The target is a DUF4312 family protein from Liquorilactobacillus.

Target sequence: MEKKINKIIEKQINIFGSGDSKERAISNALTQTQKKVINKAKTIVLRIEPLEVSVINLKKVIVTEHFLFIFFPRKKVQYFAELNVKVQINYLMVSEADFTVKDKSQNKFPNLFKQLRRN

Starting nanobody: EVQLQASGGGFVQPGGSLRLSCAASGYTFRYFPIGWFRQAPGKEREFVSAIFPDDPDRTYYADSVKGRFTISRDNSKNTVYLQMNSLRAEDTATYYCAPVVAIDGNDFPPDYDYWGQGTQVTVSS

This is the structural model for those sequences.
Amino acid sequence: MEKKINKIIEKQINIFGSGDSKERAISNALTQTQKKVINKAKTIVLRIEPLEVSVINLKKVIVTEHFLFIFFPRKKVQYFAELNVKVQINYLMVSEADFTVKDKSQNKFPNLFKQLRRN
Amino acid sequence: EVQLQASGGGFVQPGGSLRLSCAASGYTFRYFPIGWFRQAPGKEREFVSAIFPDDPDRTYYADSVKGRFTISRDNSKNTVYLQMNSLRAEDTATYYCAPVVAIDGNDFPPDYDYWGQGTQVTVSS
Repeated sequence: MEKKINKIIEKQINIFGSGDSKERAISNALTQTQKKVINKAKTIVLRIEPLEVSVINLKKVIVTEHFLFIFFPRKKVQYFAELNVKVQINYLMVSEADFTVKDKSQNKFPNLFKQLRRN
Repeated sequence: EVQLQASGGGFVQPGGSLRLSCAASGYTFRYFPIGWFRQAPGKEREFVSAIFPDDPDRTYYADSVKGRFTISRDNSKNTVYLQMNSLRAEDTATYYCAPVVAIDGNDFPPDYDYWGQGTQVTVSS
């Protein structure tokens, strides 16, 4: 009987991304999905699949910046994306994996030879 | 590459106050939510507070620190602050600031590449 040690779950997570364009903000949010899943699990992730992406909030912020020491003023555009992502996660339950124990320290000096030396 | 530098820790008596600072690059400060996390010896790192770059009033606190801690940001200094009041022995930990990669469920361990050295807060009883 083979023991299955992987598990498949679905989760909804709220992810934030930002950037200097609409596309980069959304792309960065989706990329952060993998980091959240991996950093949250103390296990090995086999696959993360986004199933649904829903918008919570999209914001464009325009900021005028300049430096007092003769830097020309410039406008910077900031995009912020807040998404709800439904993900399917396939991962290994490493704590469920049974390792066969082998203690090599017992094989360095067989007990019989150690006993003969002490006598 | 993300660079954050936490500072302002120290020794304080119970009931005392400290203010922690998190200096960030302009890019990190502008585009990333920044959070405070703490880790006591032998415990898992836990979420403390976060502030978002799109709205300075958009702040989050762990239940254990609500009403005692206040997070804020100073856009002129690219710095996030954590004002800690009414400190307790249970607040003793190394405090780290890091980018927040998710809005809900800030209980997963962040990538160590974001953490830096942290700043020690010790509340002696």

Every complex here is a computed model, and every binding outcome is a prediction drawn from those models, not a measurement.

## Trial 1: Position 101

We begin in the binder's CDR3, numbering each chain sequentially, with p.Val101Ile, which is predicted to diminish binding. Isoleucine adds a carbon to a branched side chain, but neither version docks convincingly, so contacts cannot tell us why. The starting design remains the parent sequence, our best so far.

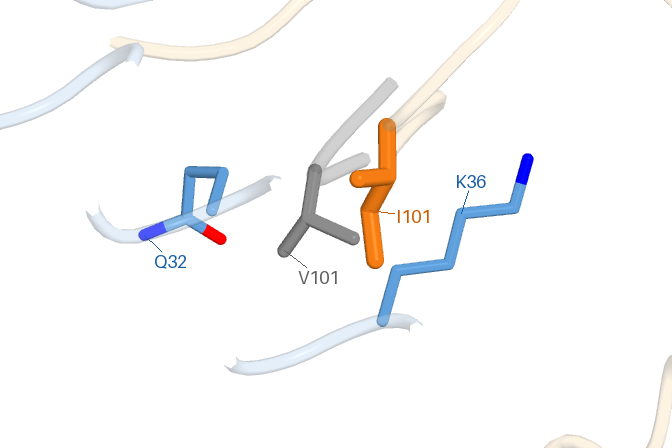
Here is p.Val101Ile, with the old side chain gray, the new one orange, and target Gln32 and Lys36 blue. Here and below, any dashes link polar atoms that lie close in one sampled model; some don't hold up in repeat predictions, and the text doesn't count them.

## Trial 2: Position 103

Nearby in CDR3, p.Ile103Gln is computed to be unfavorable. A hydrophobic side chain becomes a polar amide, again without a reliable complex to interpret, and we keep isoleucine.

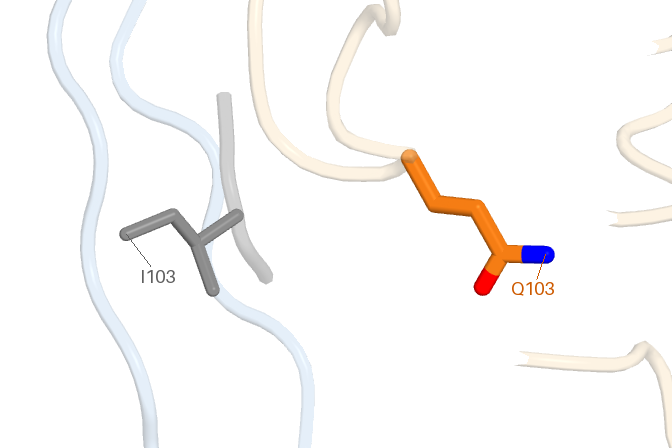
This is p.Ile103Gln, with the old binder overlaid on the new pose.

## Trial 3: Positions 31 and 58

The pair p.Tyr31His/p.Arg58Tyr, in CDR1 and CDR2, is inferior by the score. One substitution shrinks an aromatic ring and the other removes a positive charge. The binder's placement stays uncertain, and we cannot separate their effects.

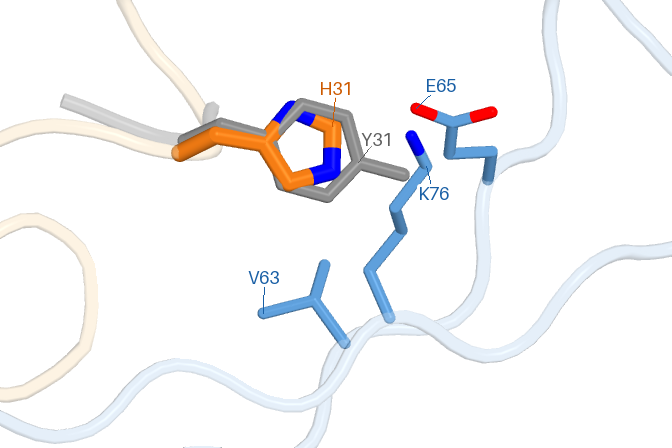
This overlay shows p.Tyr31His near target Val63, Glu65 and Lys76.

## Trial 4: Positions 104 and 108

With p.Asp104Tyr/p.Phe108Asp, the nanobody is expected to be a weaker binder. In effect, an acid and an aromatic ring change places within CDR3. No dependable pose emerges, and the parent sequence stands.

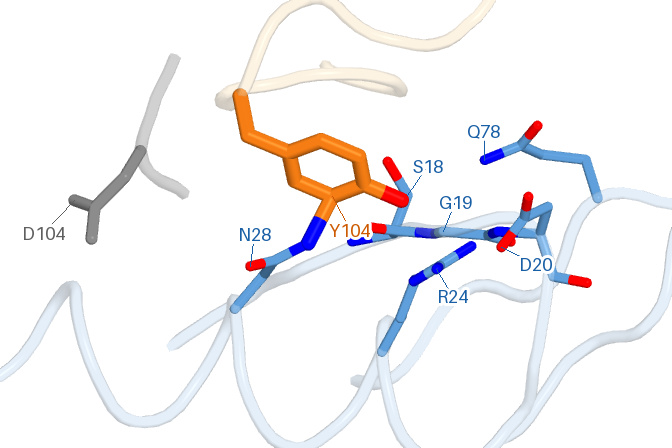
In this overlay, p.Asp104Tyr appears with target residues including Ser18, Asp20 and Arg24.

## Trial 5: Position 110

The CDR3 substitution p.Pro110Gly is predicted to boost binding. We now have a credible pose, although the glycine itself makes no consistent contact with the target. Proline restricts the backbone and glycine frees it, so the loop may be reaching a shape that lets its neighbors engage. Gly110 enters the parent sequence.

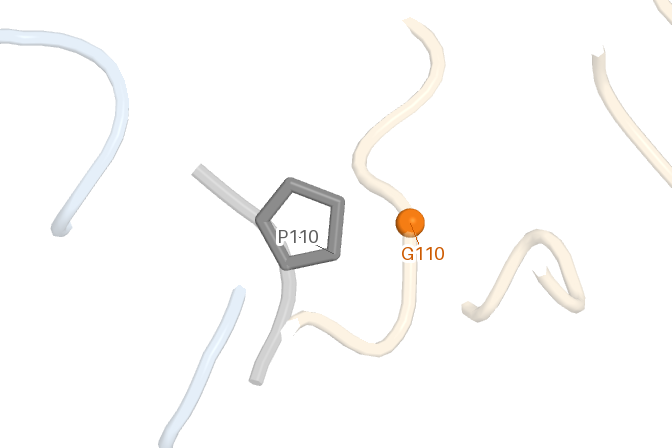
We see p.Pro110Gly with the old binder superimposed on the new pose.

## Trial 6: Position 111

Next door, p.Asp111Glu is computed to be strongly unfavorable. The binder's Asp111 hydrogen-bonds to target Gln32 and lies against target Lys36, forming a salt bridge. With glutamate, the docking becomes unreliable. Since the charge is unchanged, the extra length or an altered loop shape is the likelier problem.

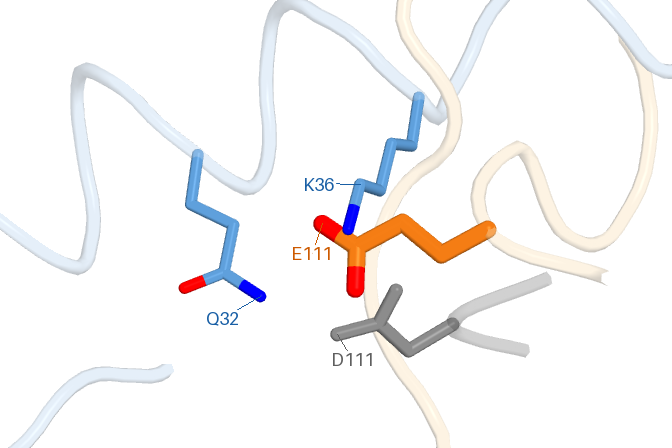
Overlaid on the earlier pose, p.Asp111Glu is shown with target Gln32 and Lys36.

## Trial 7: Position 31

In CDR1, p.Tyr31Phe is superior by the score. The tyrosine rests against target Val61 and Phe80; phenylalanine keeps those contacts and adds target Gln78. Only a hydroxyl has gone, which suggests that this largely hydrophobic patch prefers a plain ring. We carry Phe31 forward.

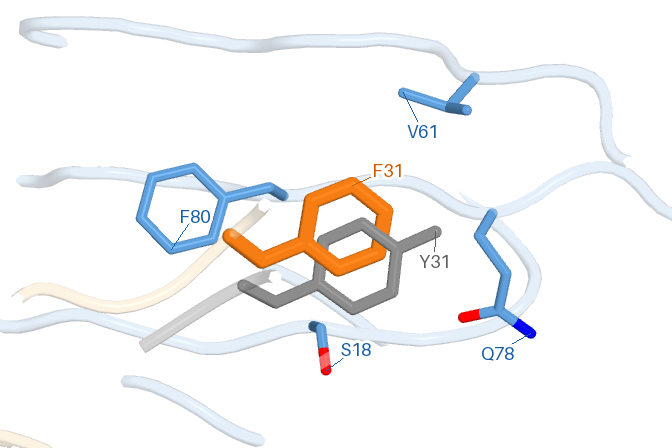
Target Ser18, Val61, Gln78 and Phe80 are drawn around p.Tyr31Phe.

## Trial 8: Position 101

Back in CDR3, p.Val101Thr is predicted to diminish binding. Both residues make a main-chain hydrogen bond with target Phe16. Valine also leans on target Thr33 and Lys36, whereas threonine sits against target Gln32 and hydrogen-bonds to it and to Lys36.

Elsewhere, binder Tyr27 gains a hydrogen bond to target Ser18, binder Ala102 shifts from target Ile15 to Lys36, and binder Ile103 loses its packing against target Asn14. The new polar contacts apparently do not repay the disturbed packing, so valine stays.

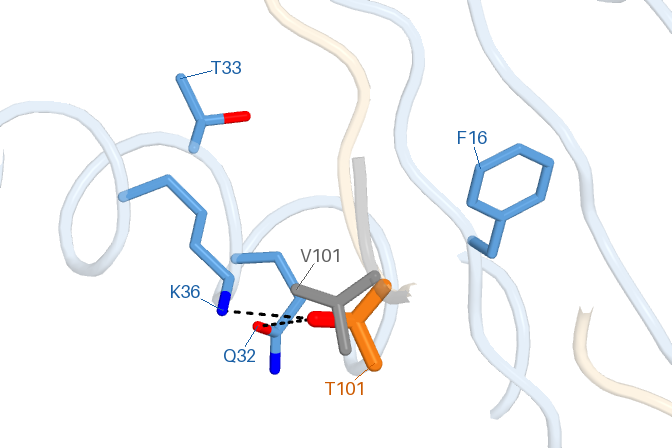
This view shows p.Val101Thr with target Phe16, Gln32, Thr33 and Lys36.

## Trial 9: Positions 104 and 111

The CDR3 pair p.Asp104Met/p.Asp111Asn is inferior by the score. Binder Asp104 forms a salt bridge with target Lys11 and touches target Ile13; methionine contacts both, plus target Val37, but cannot pair charges. Binder Asn111 gives up the aspartate's salt bridge to target Lys36, and binder Ala102 and Ile103 lose packing against target Ile15 and Asn14, respectively. Lost charge pairing is a plausible cause, though we cannot assign it to either site.

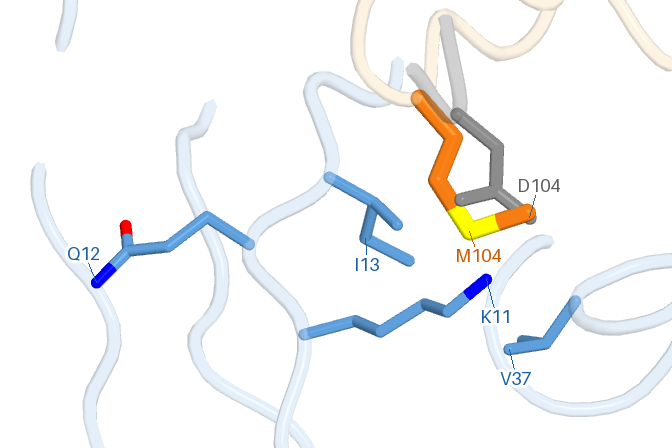
Here p.Asp104Met appears beside target Lys11, Gln12, Ile13 and Val37.

## Trial 10: Positions 32 and 100

Carrying p.Phe32Glu/p.Val100Phe, the design is expected to be a much weaker binder. In the parent sequence, CDR1's Phe32 covers target Phe16, Gly17, Ser18 and Phe80, while CDR3's Val100 only grazes target Phe16. The variant has no trustworthy placement. A charge on an aromatic patch could be responsible, as could added bulk in CDR3.

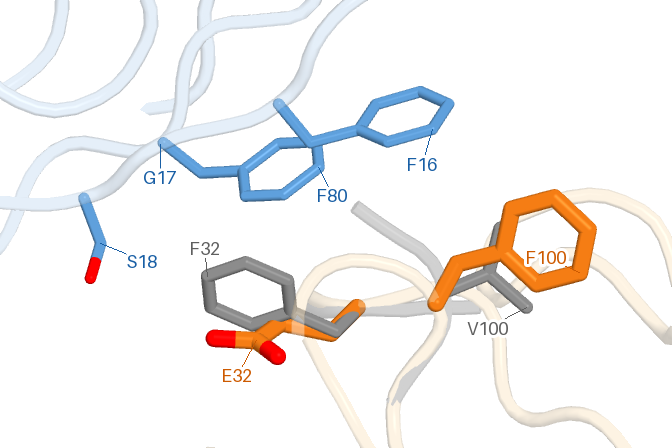
Laid onto the earlier pose, p.Phe32Glu/p.Val100Phe is shown with target Phe16, Gly17, Ser18 and Phe80.

## Trial 11: Positions 102 and 109

Within CDR3, p.Ala102Phe/p.Pro109Asp is computed to be favorable. The small alanine touches target Ile15, whereas phenylalanine spans from the target's strand residue Ile13 to its helical Lys36 and Lys40. Proline merely brushes target Lys36, but aspartate settles against Lys36 and Lys40 and forms salt bridges with them.

Around them, binder Asp107 gains packing against target Lys40, and the backbone of binder Gly110 hydrogen-bonds to target Lys36. Binder Phe31 trades target Gln78 for Lys59, and binder Arg58 loses a salt bridge to target Glu82. Better filling and better charge matching may both contribute, and the substitutions join the parent sequence together.

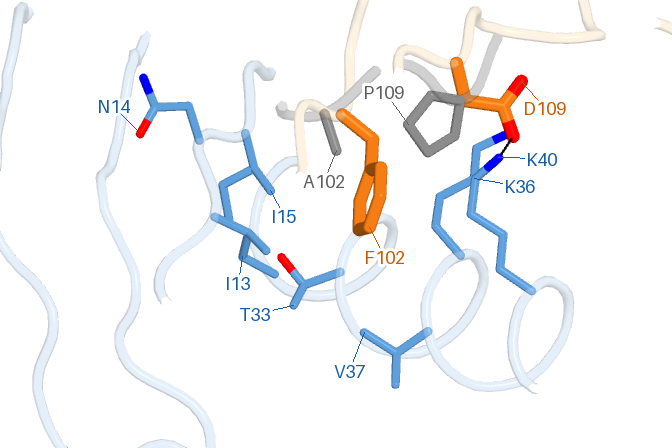
We see p.Ala102Phe/p.Pro109Asp among target residues including Ile13, Ile15, Lys36 and Lys40.

## Trial 12: Positions 110 and 111

Further along CDR3, p.Gly110Arg/p.Asp111Glu is predicted to diminish binding sharply. Binder Gly110 has that backbone bond to target Lys36, while binder Asp111 now only skims target Gln32. The variant no longer docks reliably. Arginine might restrict the loop or repel the target's lysines, but glutamate alone is already costly in trial 6, so we cannot single out arginine.

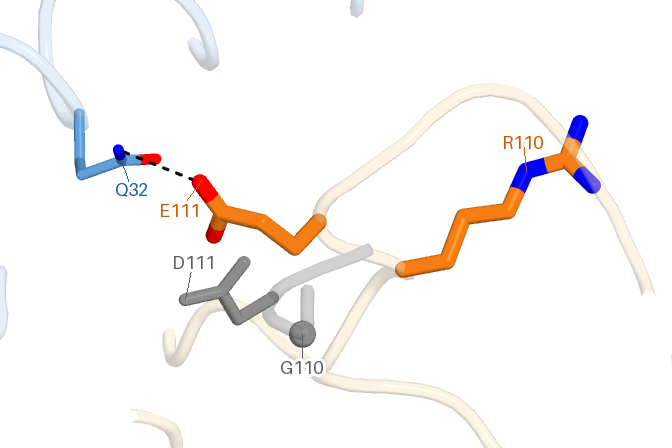
This close-up shows p.Gly110Arg/p.Asp111Glu with target Gln32.

## Trial 13: Position 100

On its own, p.Val100Phe is far inferior by the score. This CDR3 valine scarcely reaches target Phe16, yet replacing it leaves the pose uncertain. So slight a contact does not explain the result; perhaps the ring crowds the binder's own loop. It also means that trial 10 cannot tell us the cost of glutamate at binder position 32.

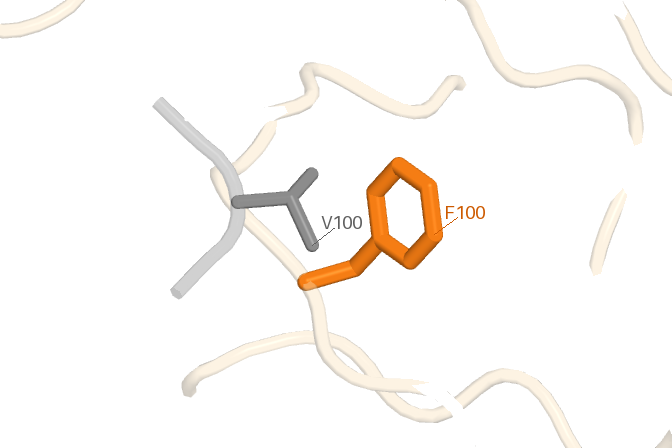
Here is p.Val100Phe, with no target residue near enough to draw.

## Trial 14: Position 104

The CDR3 substitution p.Asp104Asn is computed to be unfavorable. Asparagine still lies against target Ile13, but loses the aspartate's packing and salt bridge with target Lys11. Because the side chains are so alike in size, this points to the charge, in agreement with the methionine variant in trial 9.

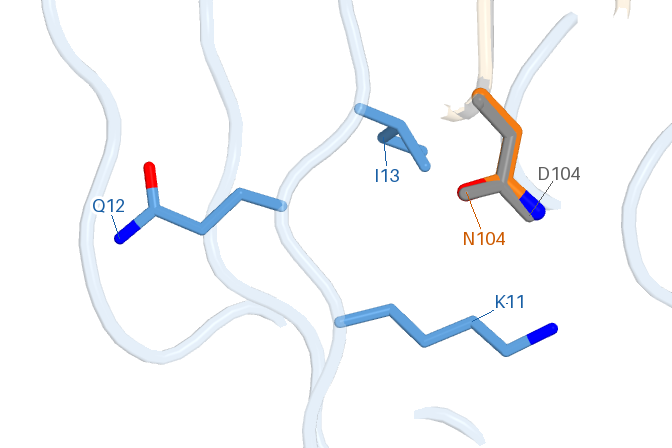
Target Lys11, Gln12 and Ile13 accompany p.Asp104Asn in this view.

## Trial 15: Positions 107 and 112

With p.Asp107Phe/p.Tyr112Asn in CDR3, the nanobody is expected to be a far weaker binder. Binder Asp107 nestles against target Lys40 in a salt bridge, and binder Tyr112 has only a glancing contact with target Lys36. The variant cannot be placed with confidence. Losing the acid may matter, but the tyrosine could also be supporting the loop.

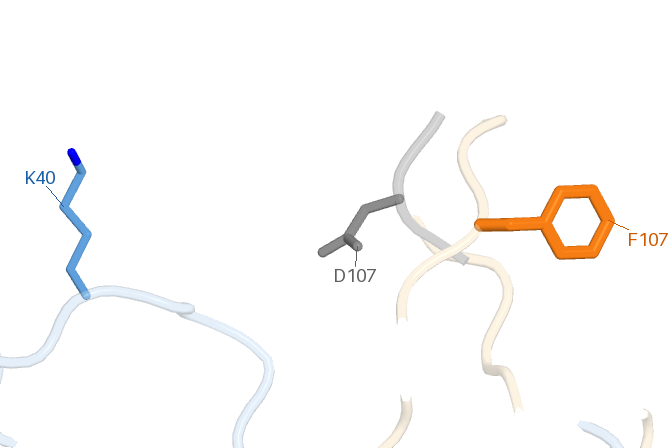
This is p.Asp107Phe alongside target Lys40.

## Trial 16: Positions 28 and 33

In CDR1, p.Thr28Ile/p.Pro33Ala is predicted to boost binding. Binder position 28 has no persistent target contact before or after, and alanine gives up the proline's contact with target Phe16. The gains appear at binder Phe31, which now also reaches target Ser18, Gln78 and Tyr79. The pair may let the loop seat that ring better, although neither substitution is tested alone. Both enter the parent sequence.

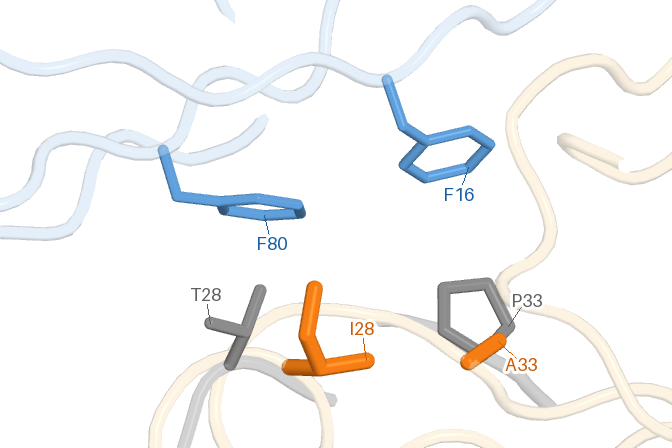
Here p.Thr28Ile/p.Pro33Ala is drawn with target Phe16 and Phe80.

## Trial 17: Position 32

Also in CDR1, p.Phe32Leu is computed to be highly unfavorable. Phenylalanine lies across target Phe16, Gly17, Ser18 and Phe80, and leucine retains only Phe80. Binder Ile28 picks up target Phe80, but binder Phe31 loses target Ser18, Lys59 and Gln78. Hydrophobicity alone seems insufficient: the broad, flat ring probably both covers the strand and positions its neighbor. We keep phenylalanine.

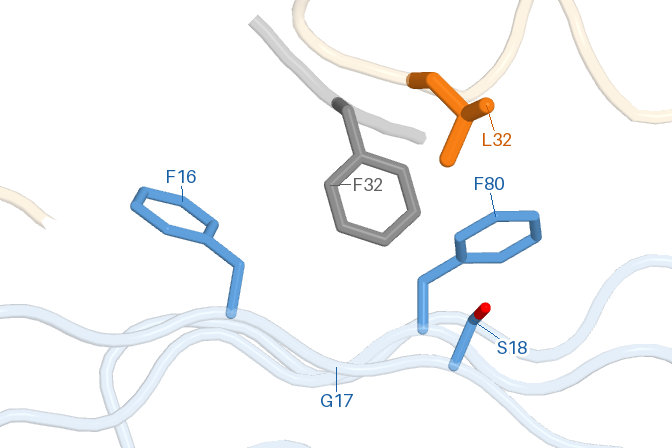
We see p.Phe32Leu with target Phe16, Gly17, Ser18 and Phe80.

## What the predictions favor

The best design comes from trial 16 and carries p.Thr28Ile/p.Tyr31Phe/p.Pro33Ala/p.Ala102Phe/p.Pro109Asp/p.Pro110Gly. It is expected to be a much stronger binder than the start, though its modeled interface is only moderately confident.

Final nanobody: EVQLQASGGGFVQPGGSLRLSCAASGYIFRFFAIGWFRQAPGKEREFVSAIFPDDPDRTYYADSVKGRFTISRDNSKNTVYLQMNSLRAEDTATYYCAPVVFIDGNDFDGDYDYWGQGTQVTVSS

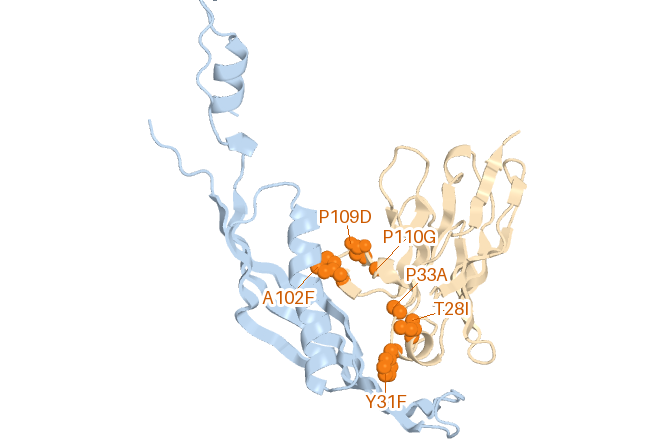
The whole complex shows the target in pale blue, the binder in pale orange, and side chains that differ from the start as orange spheres.

So what does this target want? On its strands, the predictions favor phenylalanines at binder positions 31 and 32, covering the surface around target Phe16, Val61 and Phe80. In CDR3, they favor hydrophobic Val101 and Ile103, whose backbones pair with target Phe16 and Asn14, with binder Phe102 reaching between strand and helix.

They also favor acids facing the target's lysines: binder Asp104 meets Lys11, Asp107 meets Lys40, and Asp109 meets Lys36 and Lys40, although only Asp104 is tested alone. Binder Glu44 and Asp54 add untested salt bridges to target Lys42 and Lys59.

Loop shape appears to matter too, and the predictions favor glycine at binder position 110 and the pairing of Ile28 with Ala33. In the binder, they argue against neutralizing the CDR3 acids, replacing Val101 with isoleucine or threonine, and especially against removing the ring at 32, adding one at 100, or lengthening Asp111 to glutamate.